# Side chains at the interface of a minibinder and acyl carrier protein

The starting design was a 64-residue minibinder that lay with its helices 1 and 3 against an acyl carrier protein from Alphaproteobacteria. All structures and binding effects described here were computed, not measured, and may be mistaken.

Target sequence: MSADSETSQEPVAEGAKAAAKPLPSRAVIDETLRSILVDVLGLDADDVETFDRDTGLFGELPELDSMAVAGLLTEIEDRLEIVIEDDEVDGEMLETFGGLMDFIETKTLLD

Starting binder: PPPNRAAVSENTVRKLIWLLKDMMRRLKLPKKMVEEVEALKEKPREEAARLIAEFVEIVKRAKQ

Binder helix 1 ran from target V69 and A70 to the acidic stretch between E85 and E92, while helix 3 covered target F58 and its loop. Each step made one substitution in the baseline, meaning the best design up to that point, and was compared with it.

## The faces of helices 1 and 3

The first step, L16->I, changed a helix 1 leucine that rested on target V69. The complex was predicted to be less stable, and leucine stayed. The variant could not be placed reliably on the target. Isoleucine branches closer to the backbone, which may have spoiled the fit.

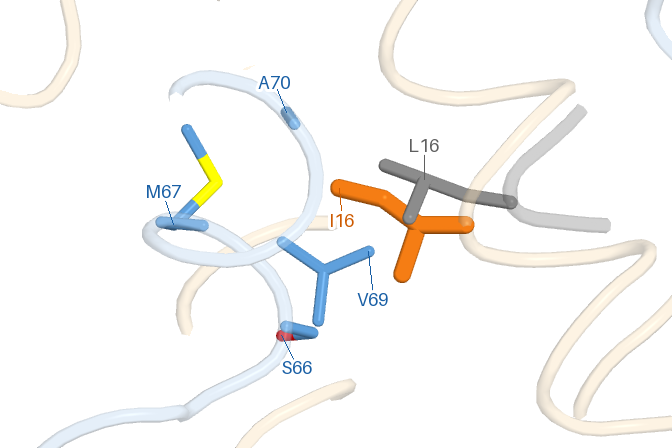
L16->I is shown with the old side chain in gray, the new one in orange, and target S66, M67, V69 and A70 in blue. These views use one predicted model apiece and draw its polar contacts as dashes; only those that persist from model to model count as bonds in the text.

On helix 3, E57->R reversed the charge of a residue that only grazed target D65. The mutant was expected to bind less avidly than the baseline and was dropped. Its position on the target was uncertain, so the contacts did not explain why a positive charge near an aspartate failed to help.

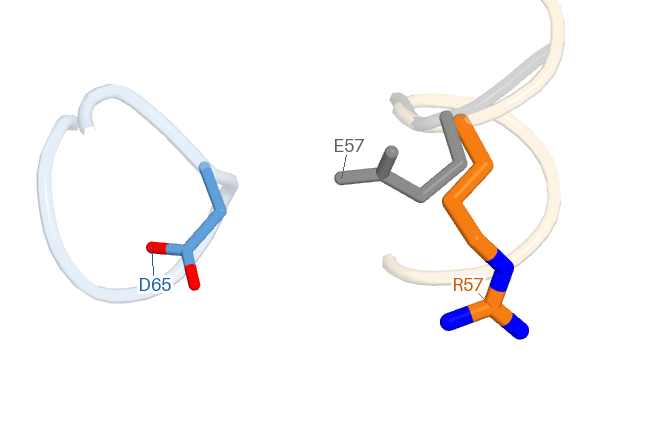
E57->R is laid onto the earlier design's pose, next to target D65.

L19->V shortened a helix 1 side chain that lay against target V89, D90 and L94. The modelled interface was worse than the baseline's, so L19 remained. No dependable binding arrangement emerged. Valine, though still hydrophobic, was perhaps too short to reach across this patch.

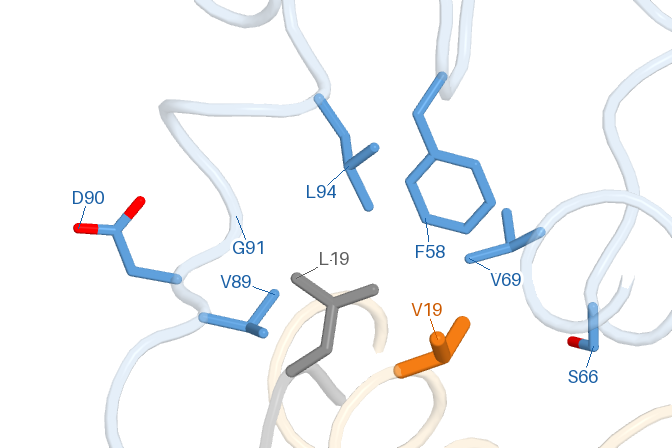
L19->V is shown among target residues including V89, D90 and L94.

At the same position, L19->R put a long, charged side chain where leucine met target V89, D90 and L94. The computed complex lost stability, and the baseline stood. Again the pose was unresolved. Together with valine, this suggested that the site needed both the reach of leucine and its nonpolar character.

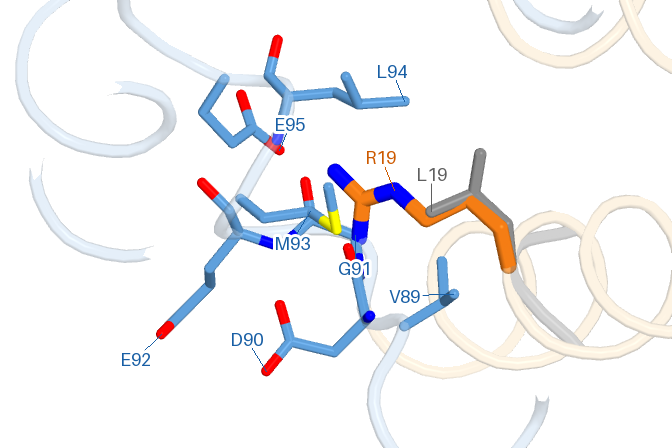
L19->R is overlaid on the earlier pose, with target V89 through E95.

K60->E altered a helix 3 lysine that leaned on target F58 and hydrogen-bonded to the backbone of target P62 and L64. The mutant was predicted to bind less avidly, and lysine was retained. The variant had no well-defined placement. Glutamate cannot donate hydrogen bonds to backbone carbonyls as lysine does, a plausible reason for the loss.

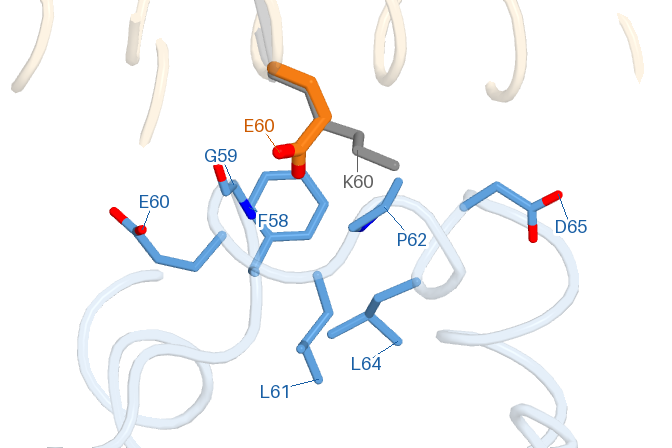
K60->E is superimposed on the earlier pose, near target F58, P62, L64 and D65.

Back on helix 1, D22->L replaced an aspartate that hydrogen-bonded to the backbone of target G91. The predicted interface fell below the baseline's, and D22 stayed. No trustworthy pose was available, but leucine's side chain cannot make that bond, which may have helped to position the helix.

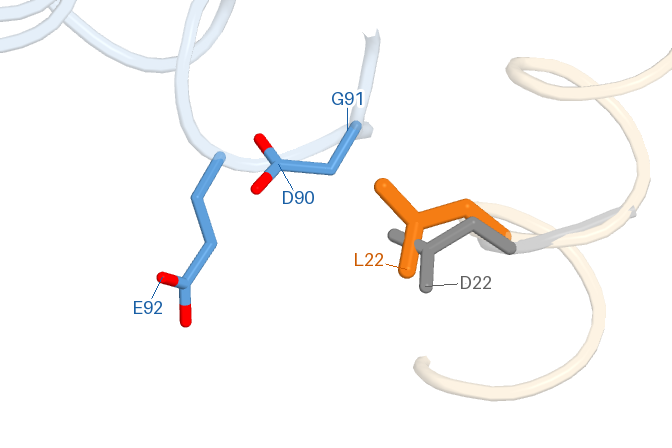
D22->L is set on the earlier pose beside target D90, G91 and E92.

## The N-terminal loop and helix 1

V8->R changed a binder loop residue that touched target M67. The complex was predicted to be about as stable as before, so the baseline kept valine. R8 found no lasting partner, and the salt bridge from binder R26 to target E92 disappeared. Neither lost contact therefore seemed essential.

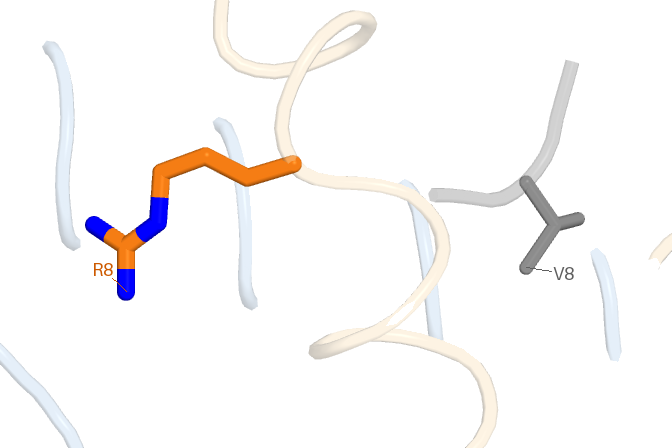
V8->R is shown with the old binder laid onto the new pose and no target residue near enough to draw.

W18->E exchanged a helix 1 tryptophan that lay on target D87 and hydrogen-bonded to the backbone of target V89. The mutant was expected to bind far more avidly, and it became the baseline. E18 rested against target D86, while binder K15 lost its salt bridge to that residue. These contacts did not explain the gain, since an acid beside an acid is normally unfavorable. Possibly the bulky ring had kept the helix from settling well.

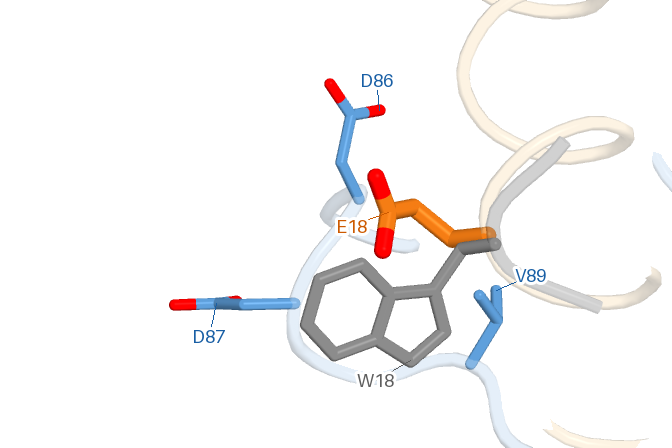
W18->E is shown with target D86, D87 and V89.

L19->Q was made with E18 in place, where binder L19 touched target V89, D90 and M93. The computed interface was far worse, and leucine was kept. The variant could not be positioned with confidence. Glutamine is near leucine in size but polar, so all three replacements pointed to a need for sufficient hydrophobic bulk.

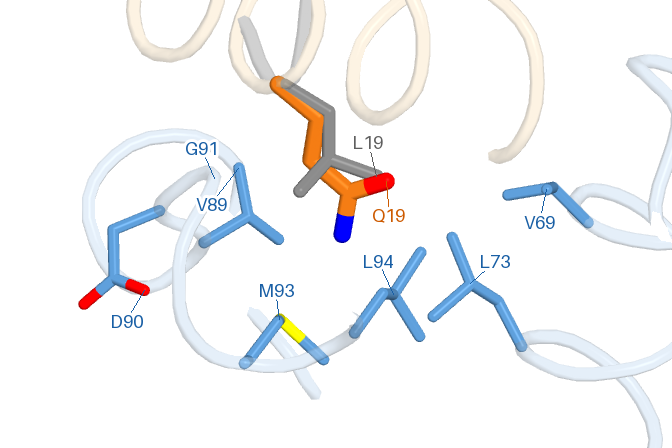
L19->Q is laid onto the earlier pose, among target residues including V89, D90, M93 and L94.

T12->Y enlarged a small helix 1 residue that sat against target A70. The modelled complex was far less stable, and the substitution was discarded. Y12 reached target L73 and T74 and hydrogen-bonded to E77. Binder K15 regained its salt bridge with target D86 but lost L73 and its bridge to E77, and binder V8 left target M67. The ring apparently displaced contacts worth more than those it made.

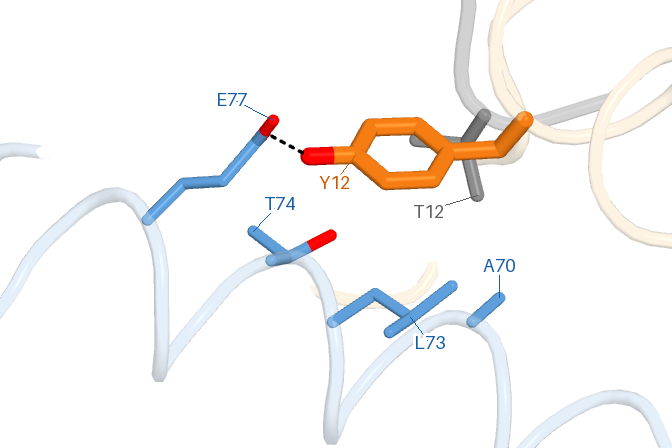
T12->Y is shown with target A70, L73, T74 and E77.

## Around target F58

V59->R introduced a charge at a helix 3 position in contact with target F58. The mutant was predicted to bind far less avidly than the baseline, which kept V59. No reliable pose was found. A long, charged group was probably hard to accommodate where a compact hydrophobe had met the aromatic ring.

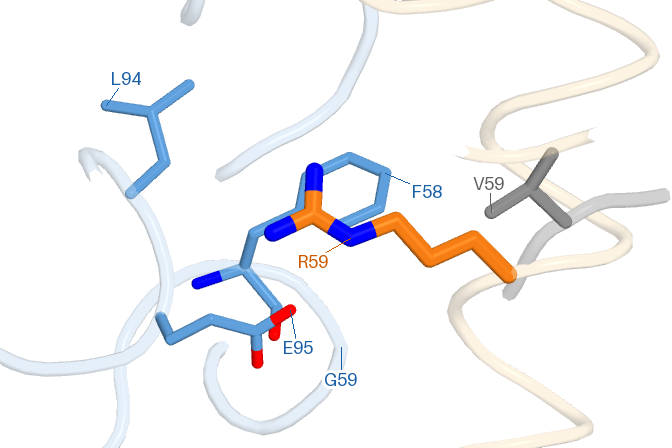
V59->R is overlaid on the earlier pose, with target F58, G59, L94 and E95.

M23->F replaced the helix 1 methionine that touched target F58 and G91. The predicted interface was about equal to the baseline's, and methionine stayed. F23 kept both partners and added target E95, and binder Q64 hydrogen-bonded to the backbone of target G59. Meanwhile binder L19 lost target M93, and binder D22 no longer sat close to the like charge of target D90. The gains and losses may have cancelled.

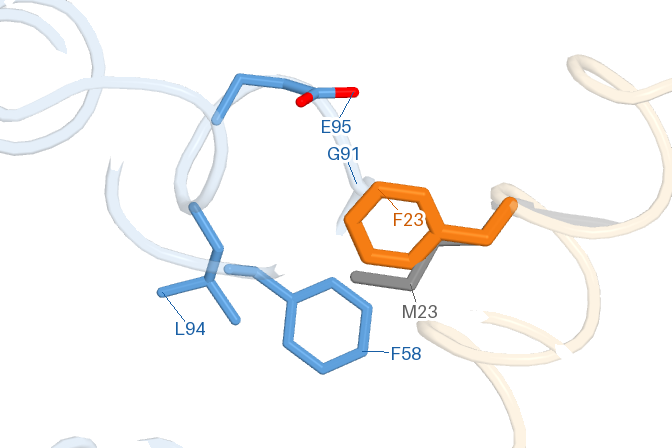
M23->F is shown with target F58, G91, L94 and E95.

## The acidic rim of the site

N11->R changed a helix 1 asparagine that only brushed target D86. The complex was computed to be more stable, and R11 was carried forward alongside E18. The arginine formed a salt bridge with target E77. Its length and charge probably let it reach an acid that asparagine could not use.

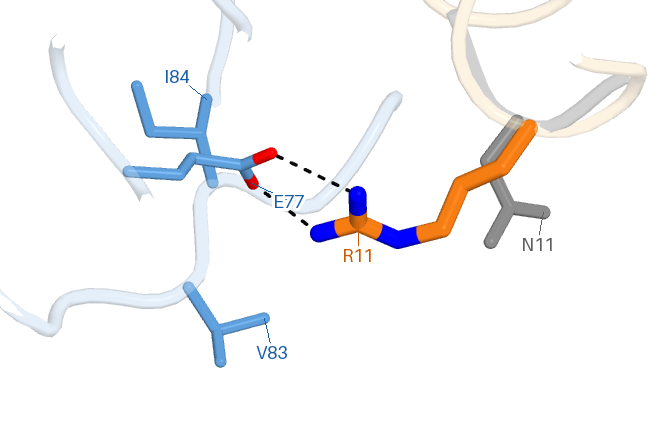
N11->R is shown with target E77, V83 and I84.

At the other end of helix 1, R26->I removed an arginine that lay along target G91 and E92 and formed a salt bridge with the latter. The mutant was expected to bind much as the baseline did and was not adopted. I26 touched both residues without the bridge. Binder L19 lost contact with target D90, and binder D22 was no longer near that residue's charge. Packing seemed to be enough at position 26.

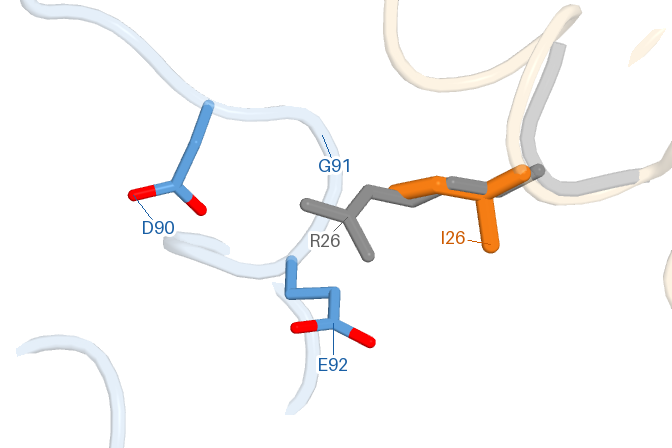
R26->I is shown with target D90, G91 and E92.

K63->R swapped a helix 3 lysine that touched target F58 and G59 and paired with E95. The modelled interface was worse, so lysine remained. R63 kept the salt bridge and the F58 contact, adding a hydrogen bond to the F58 backbone, but lost G59. On helix 1, binder R14 lost its bridge to target D86, K15 its packing on target D86, and D22 its packing on target G91. The larger head group may have shifted the whole binder.

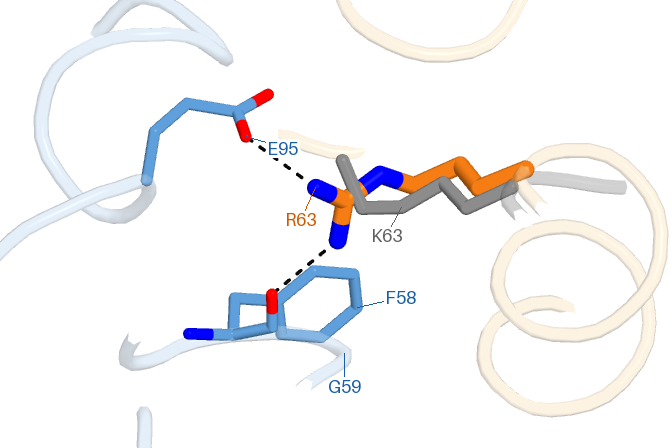
K63->R is shown with target F58, G59 and E95.

## Beside target S66 and M67

R5->Y changed a binder loop residue that had no consistent contact with the target. The complex was predicted to be more stable, and Y5 joined the baseline. The tyrosine settled against target M67. Aromatic rings pair well with methionine, and this added packing was the likely source of the gain.

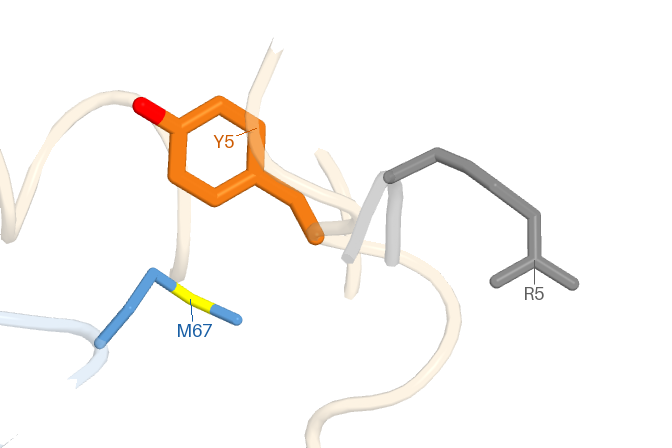
R5->Y is shown with target M67.

I52->L reshaped a helix 3 side chain that just skimmed target S66. The mutant was expected to bind about as avidly as the baseline, which kept isoleucine. Leucine made the same marginal contact, so the branching here probably mattered little to the target.

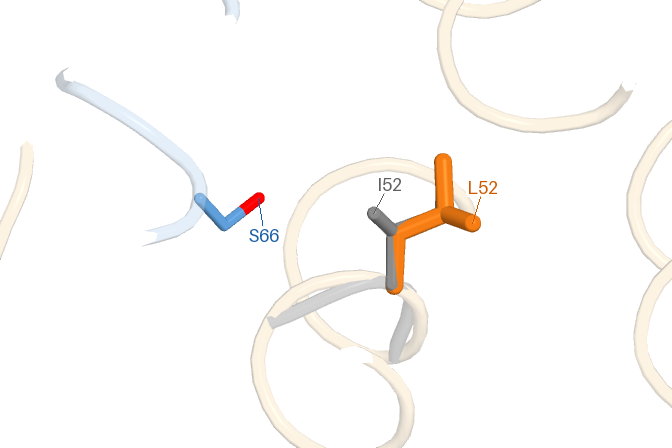
I52->L is shown with target S66.

A53->Y placed a ring at the neighboring binder position, where alanine scarcely reached target S66. The computed interface was worse than the baseline's, and alanine stayed. Y53 lay against target D65. Covering a carboxylate without pairing its charge can be costly, which may account for the result.

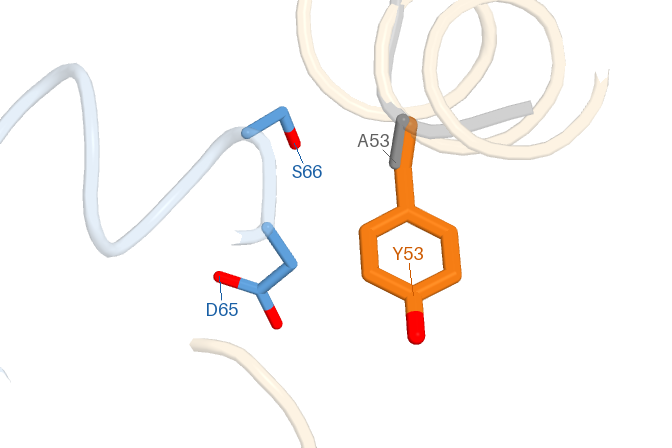
A53->Y is shown with target D65 and S66.

## The interface as a whole

The best design overall carried R5->Y, N11->R and W18->E, and was predicted to bind far better than the start, with a confidently modelled interface.

Final binder: PPPNYAAVSERTVRKLIELLKDMMRRLKLPKKMVEEVEALKEKPREEAARLIAEFVEIVKRAKQ

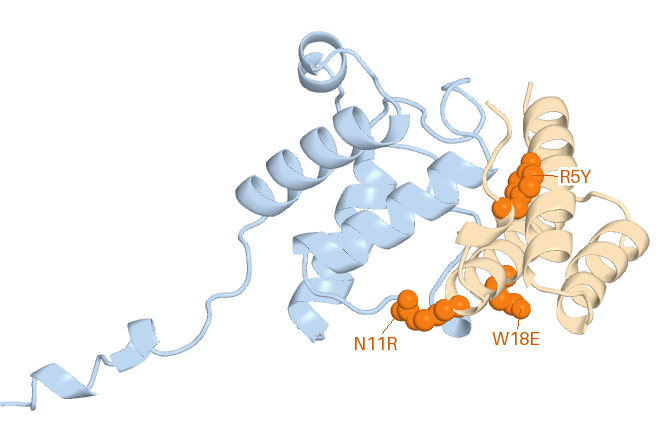
The whole final complex is shown with the target in pale blue, the binder in pale orange, and the side chains changed by R5->Y, N11->R and W18->E as orange spheres.

The predictions favored a hydrophobic center: binder L16 on target V69 and A70, binder L19 on target V89 and M93, and a compact V59 on target F58. An aromatic residue at binder position 5 extended the packing on target M67. Around this center they favored specific polar contacts, with binder R11 and K15 paired to target E77, binder K63 to target E95, and binder K60 and D22 bonded to the target backbone. Glutamate was much preferred to tryptophan at binder position 18, for reasons the contacts left open, while positions 8, 23, 26 and 52 each tolerated the one alternative tried.

The binder changes to avoid, by these predictions, were isoleucine at 16, shorter or polar residues at 19, leucine at 22, tyrosine at 12 or 53, and charge reversal at 60. Although the target was acidic, arginine was disfavored at 19, 57, 59 and 63, and introducing it helped predicted binding only at 11, where it made a new salt bridge.